Interviewer: What surface of the target does this antibody Fv cover?

Designer: The target is protein-N(pi)-phosphohistidine--D-fructose phosphotransferase, or one domain of it. The site spans helices and neighbouring loops, mixing hydrophobic side chains with polar groups and several lysines.

Interviewer: The target sequence is: MNIVGVTACTVGIAHTYIAQKKIETAAKKAGHNVKIETQGTIGIENPLTADEIAAADIVLLAADVKVTGEERFAGKKVVKVATETAVKSPNKLIEKLSEIVNS

The starting Fv is: VH: QVQLVQSGAEVKKPGASVKVSCKASGYTFTNYDIEWVRQAPRQGLEWMGEINPENGITRLNQKFKDRVTMTRDTSTSTVYMELSSLRSEDTAVYYCARLSLHLALDYWGQGTLVTVSS VL: DIVMTQTPLSLSVTPGQPASISCRSSQSLDEDDSVILLYWYLHKPGQPPQLLIYEVSNRASGVPDRFSGSGSGTDFTLKISRVEAEDVGVYYCMQVDWDPITFGGGTKVEIK

The predicted pose of the binder on its target:
């Protein structure tokens, strides 16, 4: 499946980027296409395009704060989790996304 | 060059407080968390907590959360750690360290000896 | 809290000989994602700790290639292929996977 997502954490700066790395690694290992935008203290990086969002089967928001531009995901299946879930349990998180898409 | 420079050694009585400063230079101060780690005599390293210098939000080791306050001053690129209600077992060298985006403590301050004695 | 157990507690090494330091976590670190948050530091006498290895096996900038890290699950190893006099100090592993961040008890390396 095609996964797009956003990570955003303001408690620990590095957690935004580690969450991104953990999600991408788990999704690729499971055979999915994935792109994760980060919204950290240095601004938005790896931004999602409208075409990527439109092609996505599911949207993952791994965020502890309000995601900038959340309206872009209107009409998509959206799963919201804390960044800690993405860091601690990325494989289980990807399995859950697969279950939601296939249900 | 990335550098973390800490305030000097302190001698305190039990029940007092100590405030240690850590001045950062050589990088964008608000881009990296600062961790505080201590080492008591004959002990290993113990993590006390972290501060995000962009917004001042902290994450504290539960062991210390009632006695530790961490603050920062972005205009001077300085973080502070204050430990209150000091006990003799708080005698330690206190380090500040920068947390890299790989979650490594890649640069450390020189350490601040805090001695608590009656 | 995750307990990080290092063995041996101390190691006396003839210069030029290899050394191996073990670090064992009380529960599995997140090995299945190839991003395992396990780190090694060297605390030389009179200096602050310095980063040697990040994420199990990556050498920090300026760290000689005689240092290598490996491991997964609960078992991690730091190897020094040929110990030199400048390698004297206390070695610590650190995990960042679980709150609070915890360090191993340390392994003192000295020259015989």
């Amino acid at each position: 499946m095609n996964i797009v997502g956003v990570t955003a954490c303001t408690v620990g700066i590095a957690h935004t980027y580690i969450a991104q790395k953990k999600i991408e690694t788990a999704a690729k290992k499971a055979g999915h296409n994935v792109k994760i935008e980060t919204q950290g203290t240095i601004g938005i990086e790896n931004p999602l395009t409208a075409d990527e969002i439109a092609a996505a089967d599911i949207v993952l928001l791994a965020a502890d704060v309000k995601v900038t531009g959340e309206e872009r995901f209107a009409g998509k299946k959206v799963v919201k989790v804390a960044t800690e879930t993405a860091v601690k349990s990325p494989n289980k998180l990807i399995e859950k996304l697969s279950e939601i898409v296939n249900s | 060059q990335v550098q973390l420079v800490q305030s000097g050694a302190e001698v305190k009585k039990p029940g007092a407080s100590v405030k240690v400063s850590c001045k950062a230079s050589g990088y964008t101060f608000t881009n990296y968390d600062i961790e505080w780690v201590r080492q008591a005599p004959r002990q290993g390293l113990e993590w006390m907590g972290e501060i995000n210098p962009e917004n001042g939000i902290t994450r504290l080791n539960q062991k210390f959360k009632d006695r530790v306050t961490m603050t920062r001053d972005t205009s001077t690129s300085t973080v502070y750690m204050e430990l209150s209600s000091l006990r003799s077992e708080d005698t330690a060298v206190y380090y500040c360290a920068r947390l890299s985006l790989h979650l490594a403590l890649d640069y450390w301050g020189q350490g601040t000896l805090v001695t608590v004695s009656s | 809290d995750i307990v990080m157990t290092q063995t041996p507690l101390s190691l006396s090494v003839t210069p030029g000989q290899p050394a191996s330091i073990s670090c064992r976590s009380s529960q599995s670190l997140d090995e299945d994602d190839s991003v395992i948050l396990l780190y090694w530091y060297l605390h030389k006498p009179g200096q602050p700790p310095q980063l040697l290895i990040y994420e199990v096996s990556n050498r920090a900038s300026g760290v000689p290639d005689r240092f290598s890290g490996s491991g997964s699950g609960t078992d991690f190893t730091l190897k020094i292929s040929r110990v030199e006099a400048e390698d004297v100090g206390v070695y610590y592993c650190m995990q960042v996977d679980w709150d609070p961040i915890t360090f191993g008890g340390g392994t003192k390396v000295e020259i015989k």

How should we read the comparisons?

Designer: Every structure and outcome here is computed, and none comes from experiment. Each variant is compared with the baseline, the best design so far. Numbering is sequential along each chain and follows no antibody scheme.

Interviewer: What happens on changing light-chain Leu37 to Gln, in CDR-L1?

Designer: It scores below the starting design, so Leu stays. A polar amide replaces a hydrophobic side chain, but neither design has a reliable predicted placement on the target, so contacts cannot explain the difference.

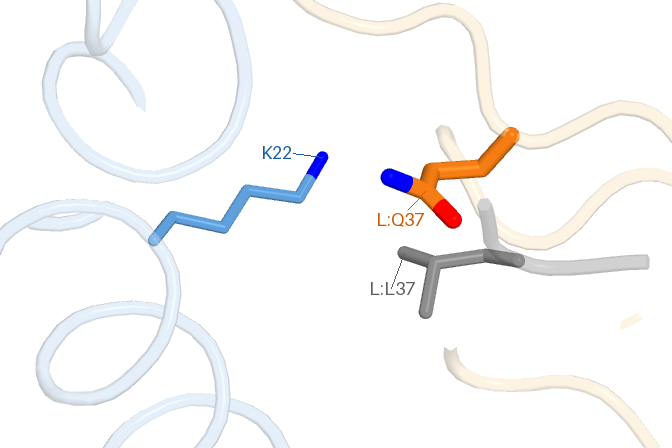
Light-chain Leu37 to Gln is shown with target Lys22, with the old side chain gray, the new one orange and the target blue. Dashes in these pictures mark polar contacts in a single prediction; some don't hold up in repeat predictions, and the text doesn't count them.

Interviewer: And heavy-chain Leu101 to Arg, in CDR-H3?

Designer: That scores above the start and becomes the baseline. The Fv now takes up a well-defined position, with Arg101 lying against target Tyr17, hydrogen bonding to it and forming a salt bridge with target Glu45. Arginine plausibly suits this spot because its flat, charged end can serve both an aromatic ring and a carboxylate.

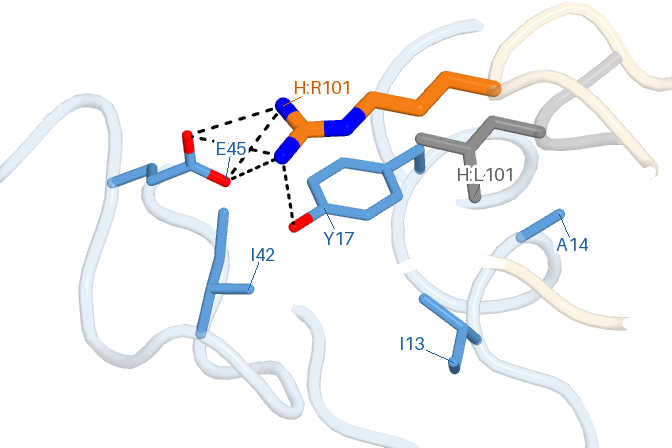
Heavy-chain Leu101 to Arg is shown with target Tyr17, Ile42 and Glu45.

Interviewer: How about light-chain Asp97 to Tyr, in CDR-L3?

Designer: The variant scores far below the baseline. Asp97 forms a salt bridge with target Lys22, and with Tyr the whole complex becomes uncertain. The lost charge, the added bulk or both may be responsible.

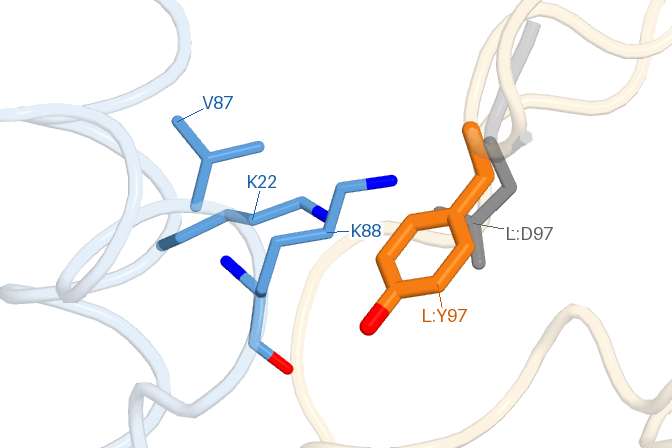
Light-chain Asp97 to Tyr is overlaid on the earlier pose beside target Lys22, Val87 and Lys88.

Interviewer: What does heavy-chain Arg101 to Lys do?

Designer: It scores far below the baseline, so Arg stays. Where Arg engages target Tyr17 and Glu45, Lys leaves no dependable arrangement. Since Leu also falls short, neither positive charge nor hydrophobicity seems sufficient, which points to the shape and hydrogen bonding of the guanidinium group.

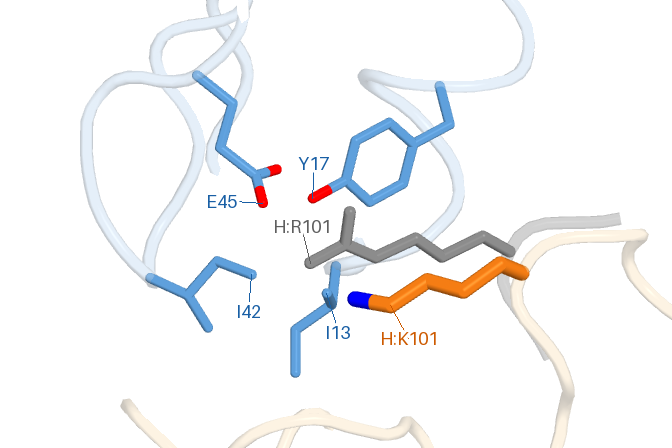
Heavy-chain Arg101 to Lys appears with target Tyr17, Ile42 and Glu45.

Interviewer: What about light-chain Leu37 to Phe?

Designer: Phe scores below Leu. Leu37 rests against target Ile18, and the ring reaches target Lys22 as well. Heavy-chain Arg101 gains contact with target Ile42, and the light-chain Asp32 backbone bonds to target Lys29, but light-chain Val35 loses its packing against Lys22. With Gln also disfavored, a medium-sized hydrophobic side chain appears to fit best.

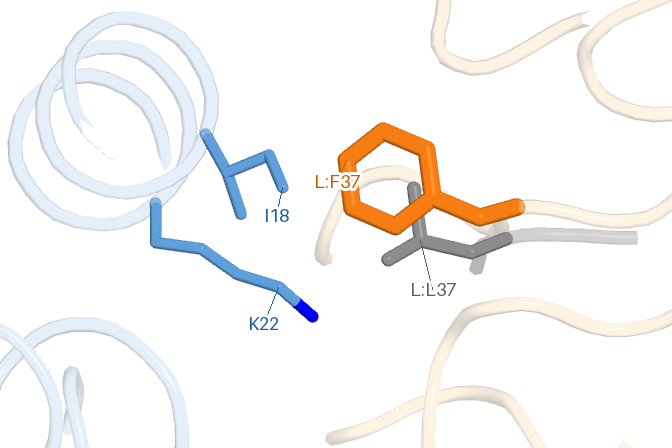
Light-chain Leu37 to Phe is drawn with target Ile18 and Lys22.

Interviewer: And light-chain Asp33 to Leu, in CDR-L1?

Designer: This one scores far below the baseline. Asp33 lies against target Lys22 and forms a salt bridge with it, whereas the Leu variant cannot be placed with confidence. Leu is similarly branched but uncharged, suggesting that the carboxylate is what matters.

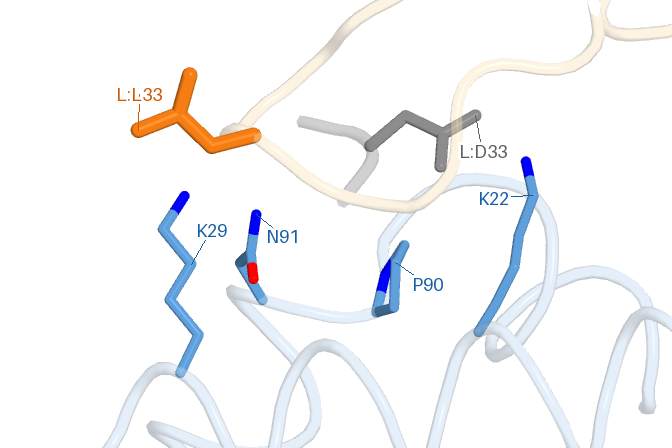
Light-chain Asp33 to Leu is overlaid on the earlier pose near target Lys22, Lys29 and Pro90.

Interviewer: How does its neighbour respond, with light-chain Asp32 to Asn?

Designer: Asn scores below Asp. Asp32 only grazes the target from Lys88 to Asn91, and the amide grazes just Asn91. The heavy-chain Thr30 backbone gains a hydrogen bond to target Thr41 and light-chain Asp33 meets target Lys29, while light-chain Val35 loses contact with target Lys22. Negative charge may help near these lysines even without close contact.

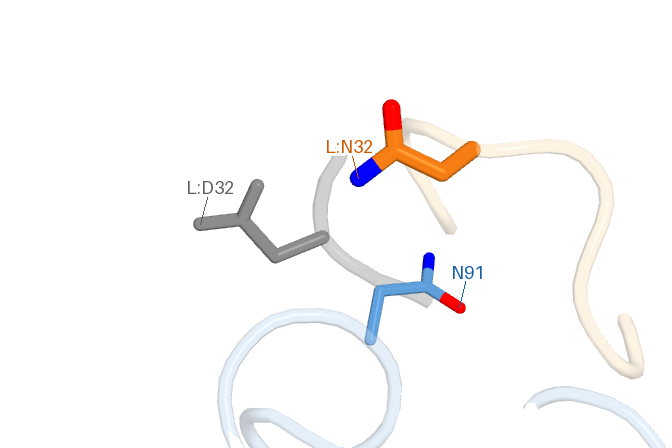
Light-chain Asp32 to Asn appears beside target Asn91, with the old binder overlaid on the new pose.

Interviewer: In CDR-H1, what comes of heavy-chain Asp33 to Phe?

Designer: It scores far below the baseline. Asp33 nestles against target Gly12 and Ile13 and hydrogen bonds to the backbone of Ile13 and Ala14. A bulky ring cannot replace those bonds, which may be why no convincing complex emerges.

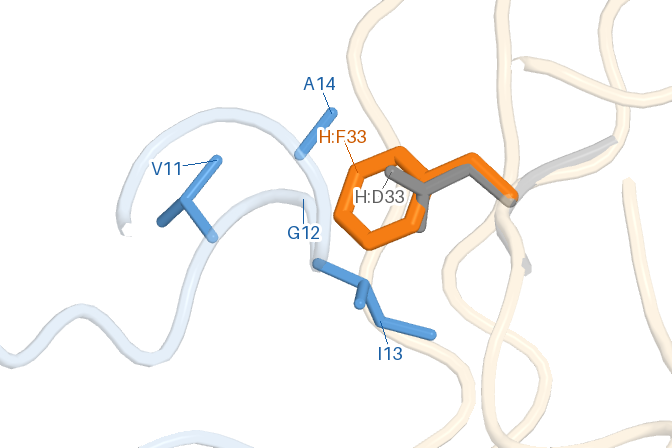
Heavy-chain Asp33 to Phe is overlaid on the earlier pose by target Gly12, Ile13 and Ala14.

Interviewer: And heavy-chain Asp33 to Thr?

Designer: Thr also scores far below Asp and leaves the placement unresolved. It is small and polar, so bulk alone cannot explain both results. The target's backbone NH groups probably favor the reach and charge of a carboxylate, and Asp stays.

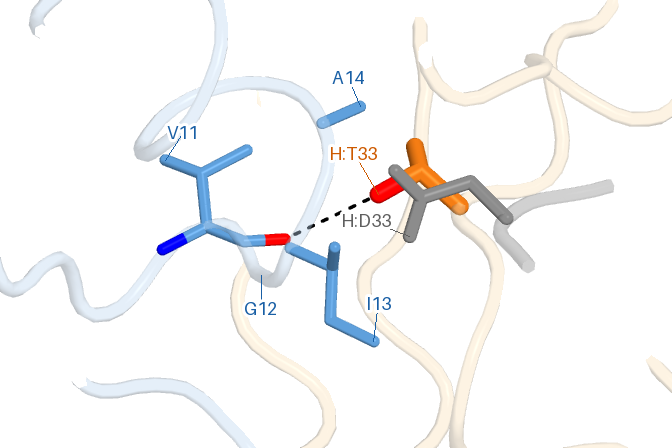
Heavy-chain Asp33 to Thr is shown with target Gly12, Ile13 and Ala14.

Interviewer: What about light-chain Val35 to Thr, in CDR-L1?

Designer: The change scores below the baseline. Val35 sits against target Lys21, Lys22 and Thr25, while the Thr variant has no trustworthy pose. Lysines have long hydrocarbon stems, which likely suit a methyl group better than a hydroxyl.

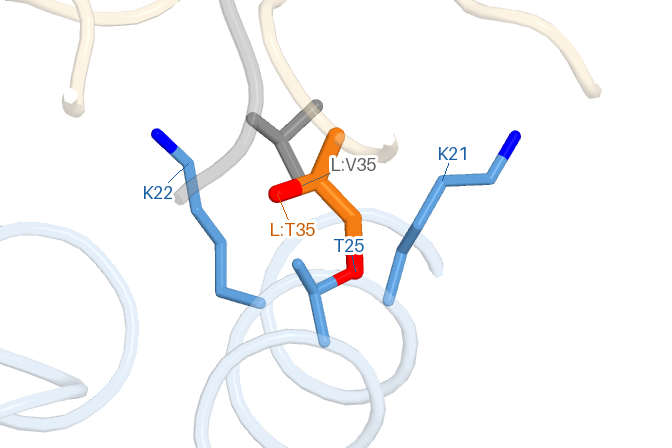
Light-chain Val35 to Thr is drawn with target Lys21, Lys22 and Thr25.

Interviewer: How does heavy-chain Leu103 to Gly fare, in CDR-H3?

Designer: It scores far above the baseline and is carried forward with Arg101. Leu103 contacts target Ala14 and Ile18, whereas Gly hardly reaches Ile18. Meanwhile light-chain Asp32 settles against target Ser89 and Asn91 and bonds to the Asn91 backbone, although heavy-chain Arg101 loses its hydrogen bond to target Tyr17. Removing the side chain may relieve crowding or free the loop, letting the light chain sit closer.

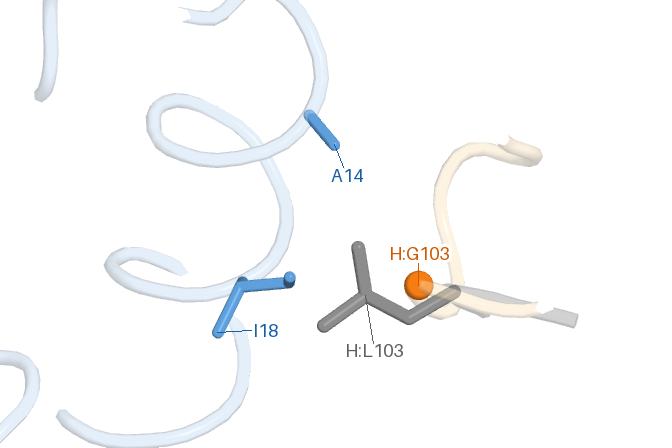
Heavy-chain Leu103 to Gly appears with target Ala14 and Ile18.

Interviewer: On this baseline, what does light-chain Val35 to Thr do?

Designer: Again Thr scores below Val. This time the complex is well defined: Thr keeps the packing against target Lys21 and Lys22 and the bond from its own backbone to Lys22, but trades packing against target Thr25 for a hydrogen bond. That bond apparently does not repay the lost nonpolar contact and the cost of taking a hydroxyl out of water.

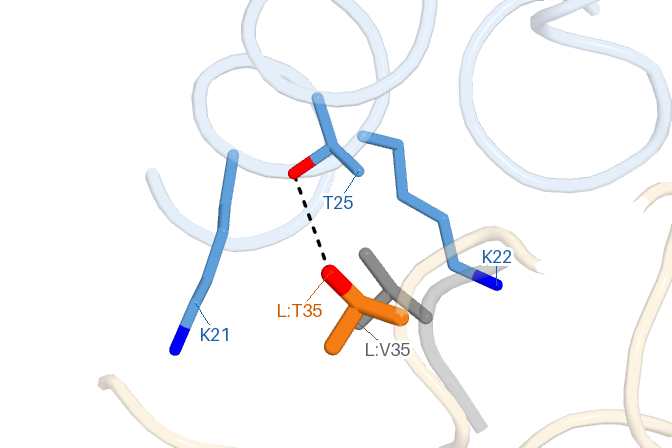
Light-chain Val35 to Thr is shown beside target Lys21, Lys22 and Thr25.

Interviewer: And heavy-chain Tyr32 to Thr, in CDR-H1?

Designer: That variant scores below the baseline. Either residue only brushes target Ile13, so local contacts do not explain it. Across the interface, light-chain Asp32 loses its contact with target Ser89 and its bonds to the backbone of Asn91 and Lys92. The tyrosine may help position the Fv indirectly.

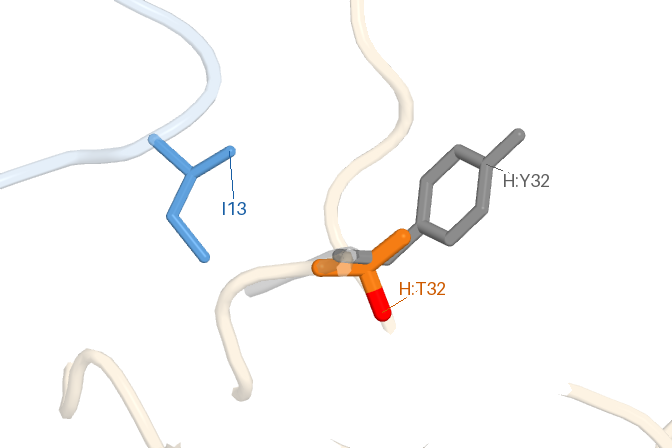
Heavy-chain Tyr32 to Thr is drawn with target Ile13.

Interviewer: What happens with light-chain Ser34 to Gln, in CDR-L1?

Designer: The two score about level, and Ser is retained. Ser34 skims target Thr25, Lys29 and Asn91, while Gln leans on Lys29 and hydrogen bonds to Asn91. The cost of ordering a longer, flexible side chain may cancel those gains.

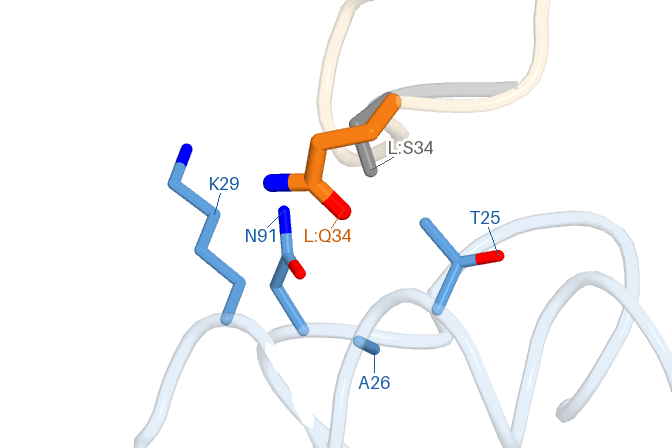
Light-chain Ser34 to Gln appears with target Thr25, Lys29 and Asn91.

Interviewer: In CDR-H2, how about heavy-chain Asn52 to Met?

Designer: Met scores below the baseline. Asn52 bonds to the backbone of target Thr10 and touches Ile13, whereas Met lies along target Thr10, Val11 and Gly12 without that bond. Heavy-chain Asp33 and Asn55 also lose their bonds to the target backbone at Ala14 and Thr10, respectively, and heavy-chain Ile57 leaves target Val11. The longer, nonpolar side chain seems to disturb a polar network.

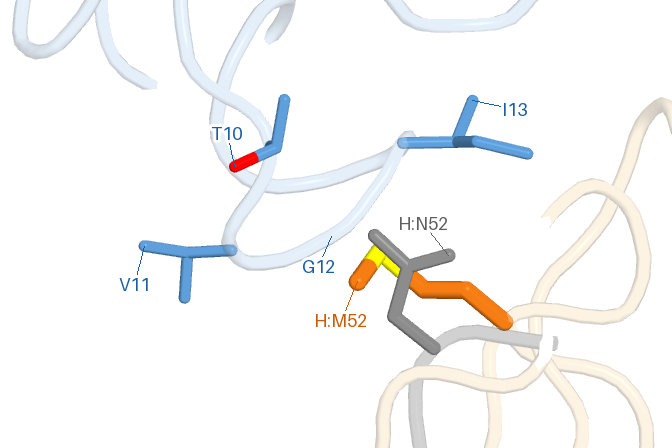
Heavy-chain Asn52 to Met is shown with target Thr10, Val11, Gly12 and Ile13.

Interviewer: And heavy-chain His102 to Tyr, in CDR-H3?

Designer: It scores about the same as the baseline, so His stays. His102 makes only glancing contact with target Ile18 and Lys21, while Tyr rests on Lys21. Light-chain Asp33 switches its salt bridge from target Lys22 to Lys29, and light-chain Asp32 loses packing against target Lys92. The gains and losses appear to balance.

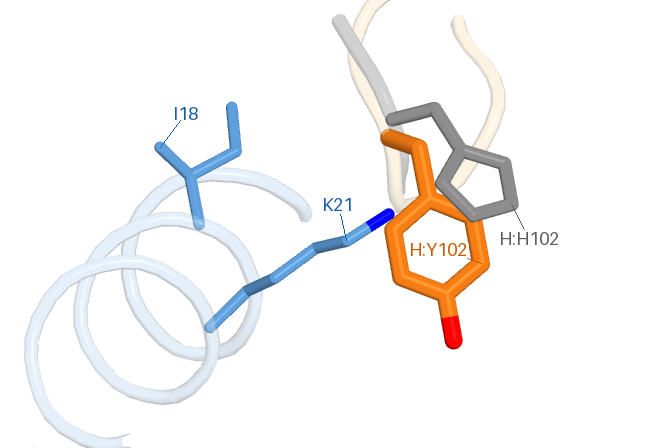
Heavy-chain His102 to Tyr is drawn with target Ile18 and Lys21.

Interviewer: What about heavy-chain Glu54 to Asn, in CDR-H2?

Designer: Asn scores above Glu and joins the baseline. Both lie against target Thr41, but nearby heavy-chain Asn52 now gains a hydrogen bond to that threonine. The shorter, neutral side chain may give its neighbour room to make it.

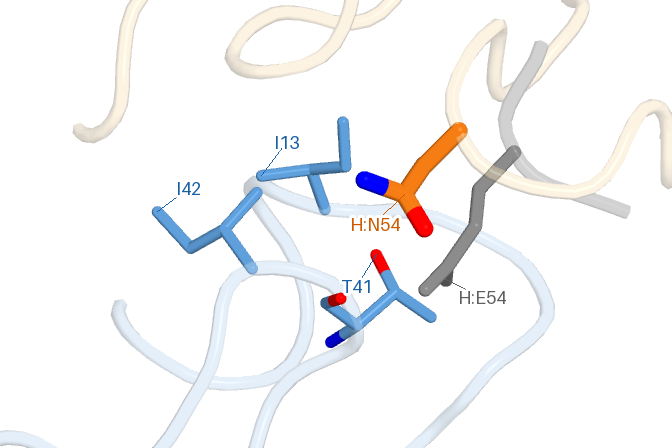
Heavy-chain Glu54 to Asn appears with target Ile13, Thr41 and Ile42.

Interviewer: Which design ranks highest overall?

Designer: The one carrying heavy-chain Leu101 to Arg, Leu103 to Gly and Glu54 to Asn, with the light chain unchanged. It scores far above the start and has a confidently predicted interface.

Its sequence is: VH: QVQLVQSGAEVKKPGASVKVSCKASGYTFTNYDIEWVRQAPRQGLEWMGEINPNNGITRLNQKFKDRVTMTRDTSTSTVYMELSSLRSEDTAVYYCARLSRHGALDYWGQGTLVTVSS VL: DIVMTQTPLSLSVTPGQPASISCRSSQSLDEDDSVILLYWYLHKPGQPPQLLIYEVSNRASGVPDRFSGSGSGTDFTLKISRVEAEDVGVYYCMQVDWDPITFGGGTKVEIK

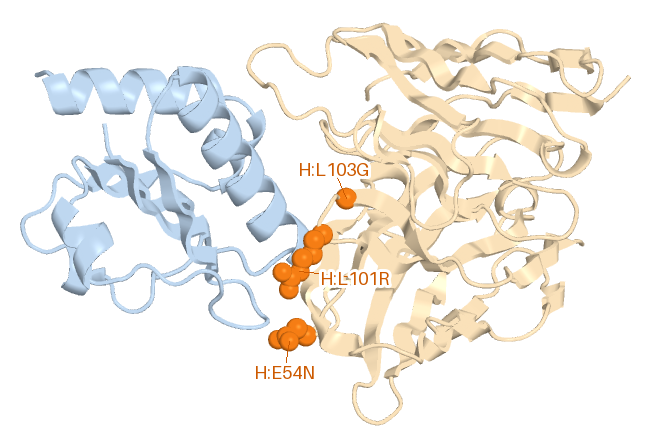
The whole final complex shows the target in pale blue and the binder in pale orange, with side chains that differ from the start as orange spheres.

Interviewer: So what does this target want from a binder?

Designer: On the heavy chain, the predictions favor Arg101 against target Tyr17 and Glu45, and short polar side chains facing the target backbone from Thr10 to Ala14, above all Asp33, supported by Asn52. They prefer Asn to Glu at 54, Tyr to Thr at 32 and, strongly, Gly to Leu at 103.

On the light chain, they favor carboxylates, with Asp33 and Asp97 pairing with target Lys22, and Asp32 meeting the target backbone at Asn91 and Lys92. Light-chain Val35 and Leu37 supply compact hydrophobic packing around target Ile18, Lys21, Lys22 and Thr25.

For predicted binding, avoid removing those aspartates, treating Lys as a substitute for heavy-chain Arg101, making light-chain Val35 or Leu37 polar, or putting Phe at light-chain 37. Judge each change across the whole interface, because a new local contact can come with losses elsewhere.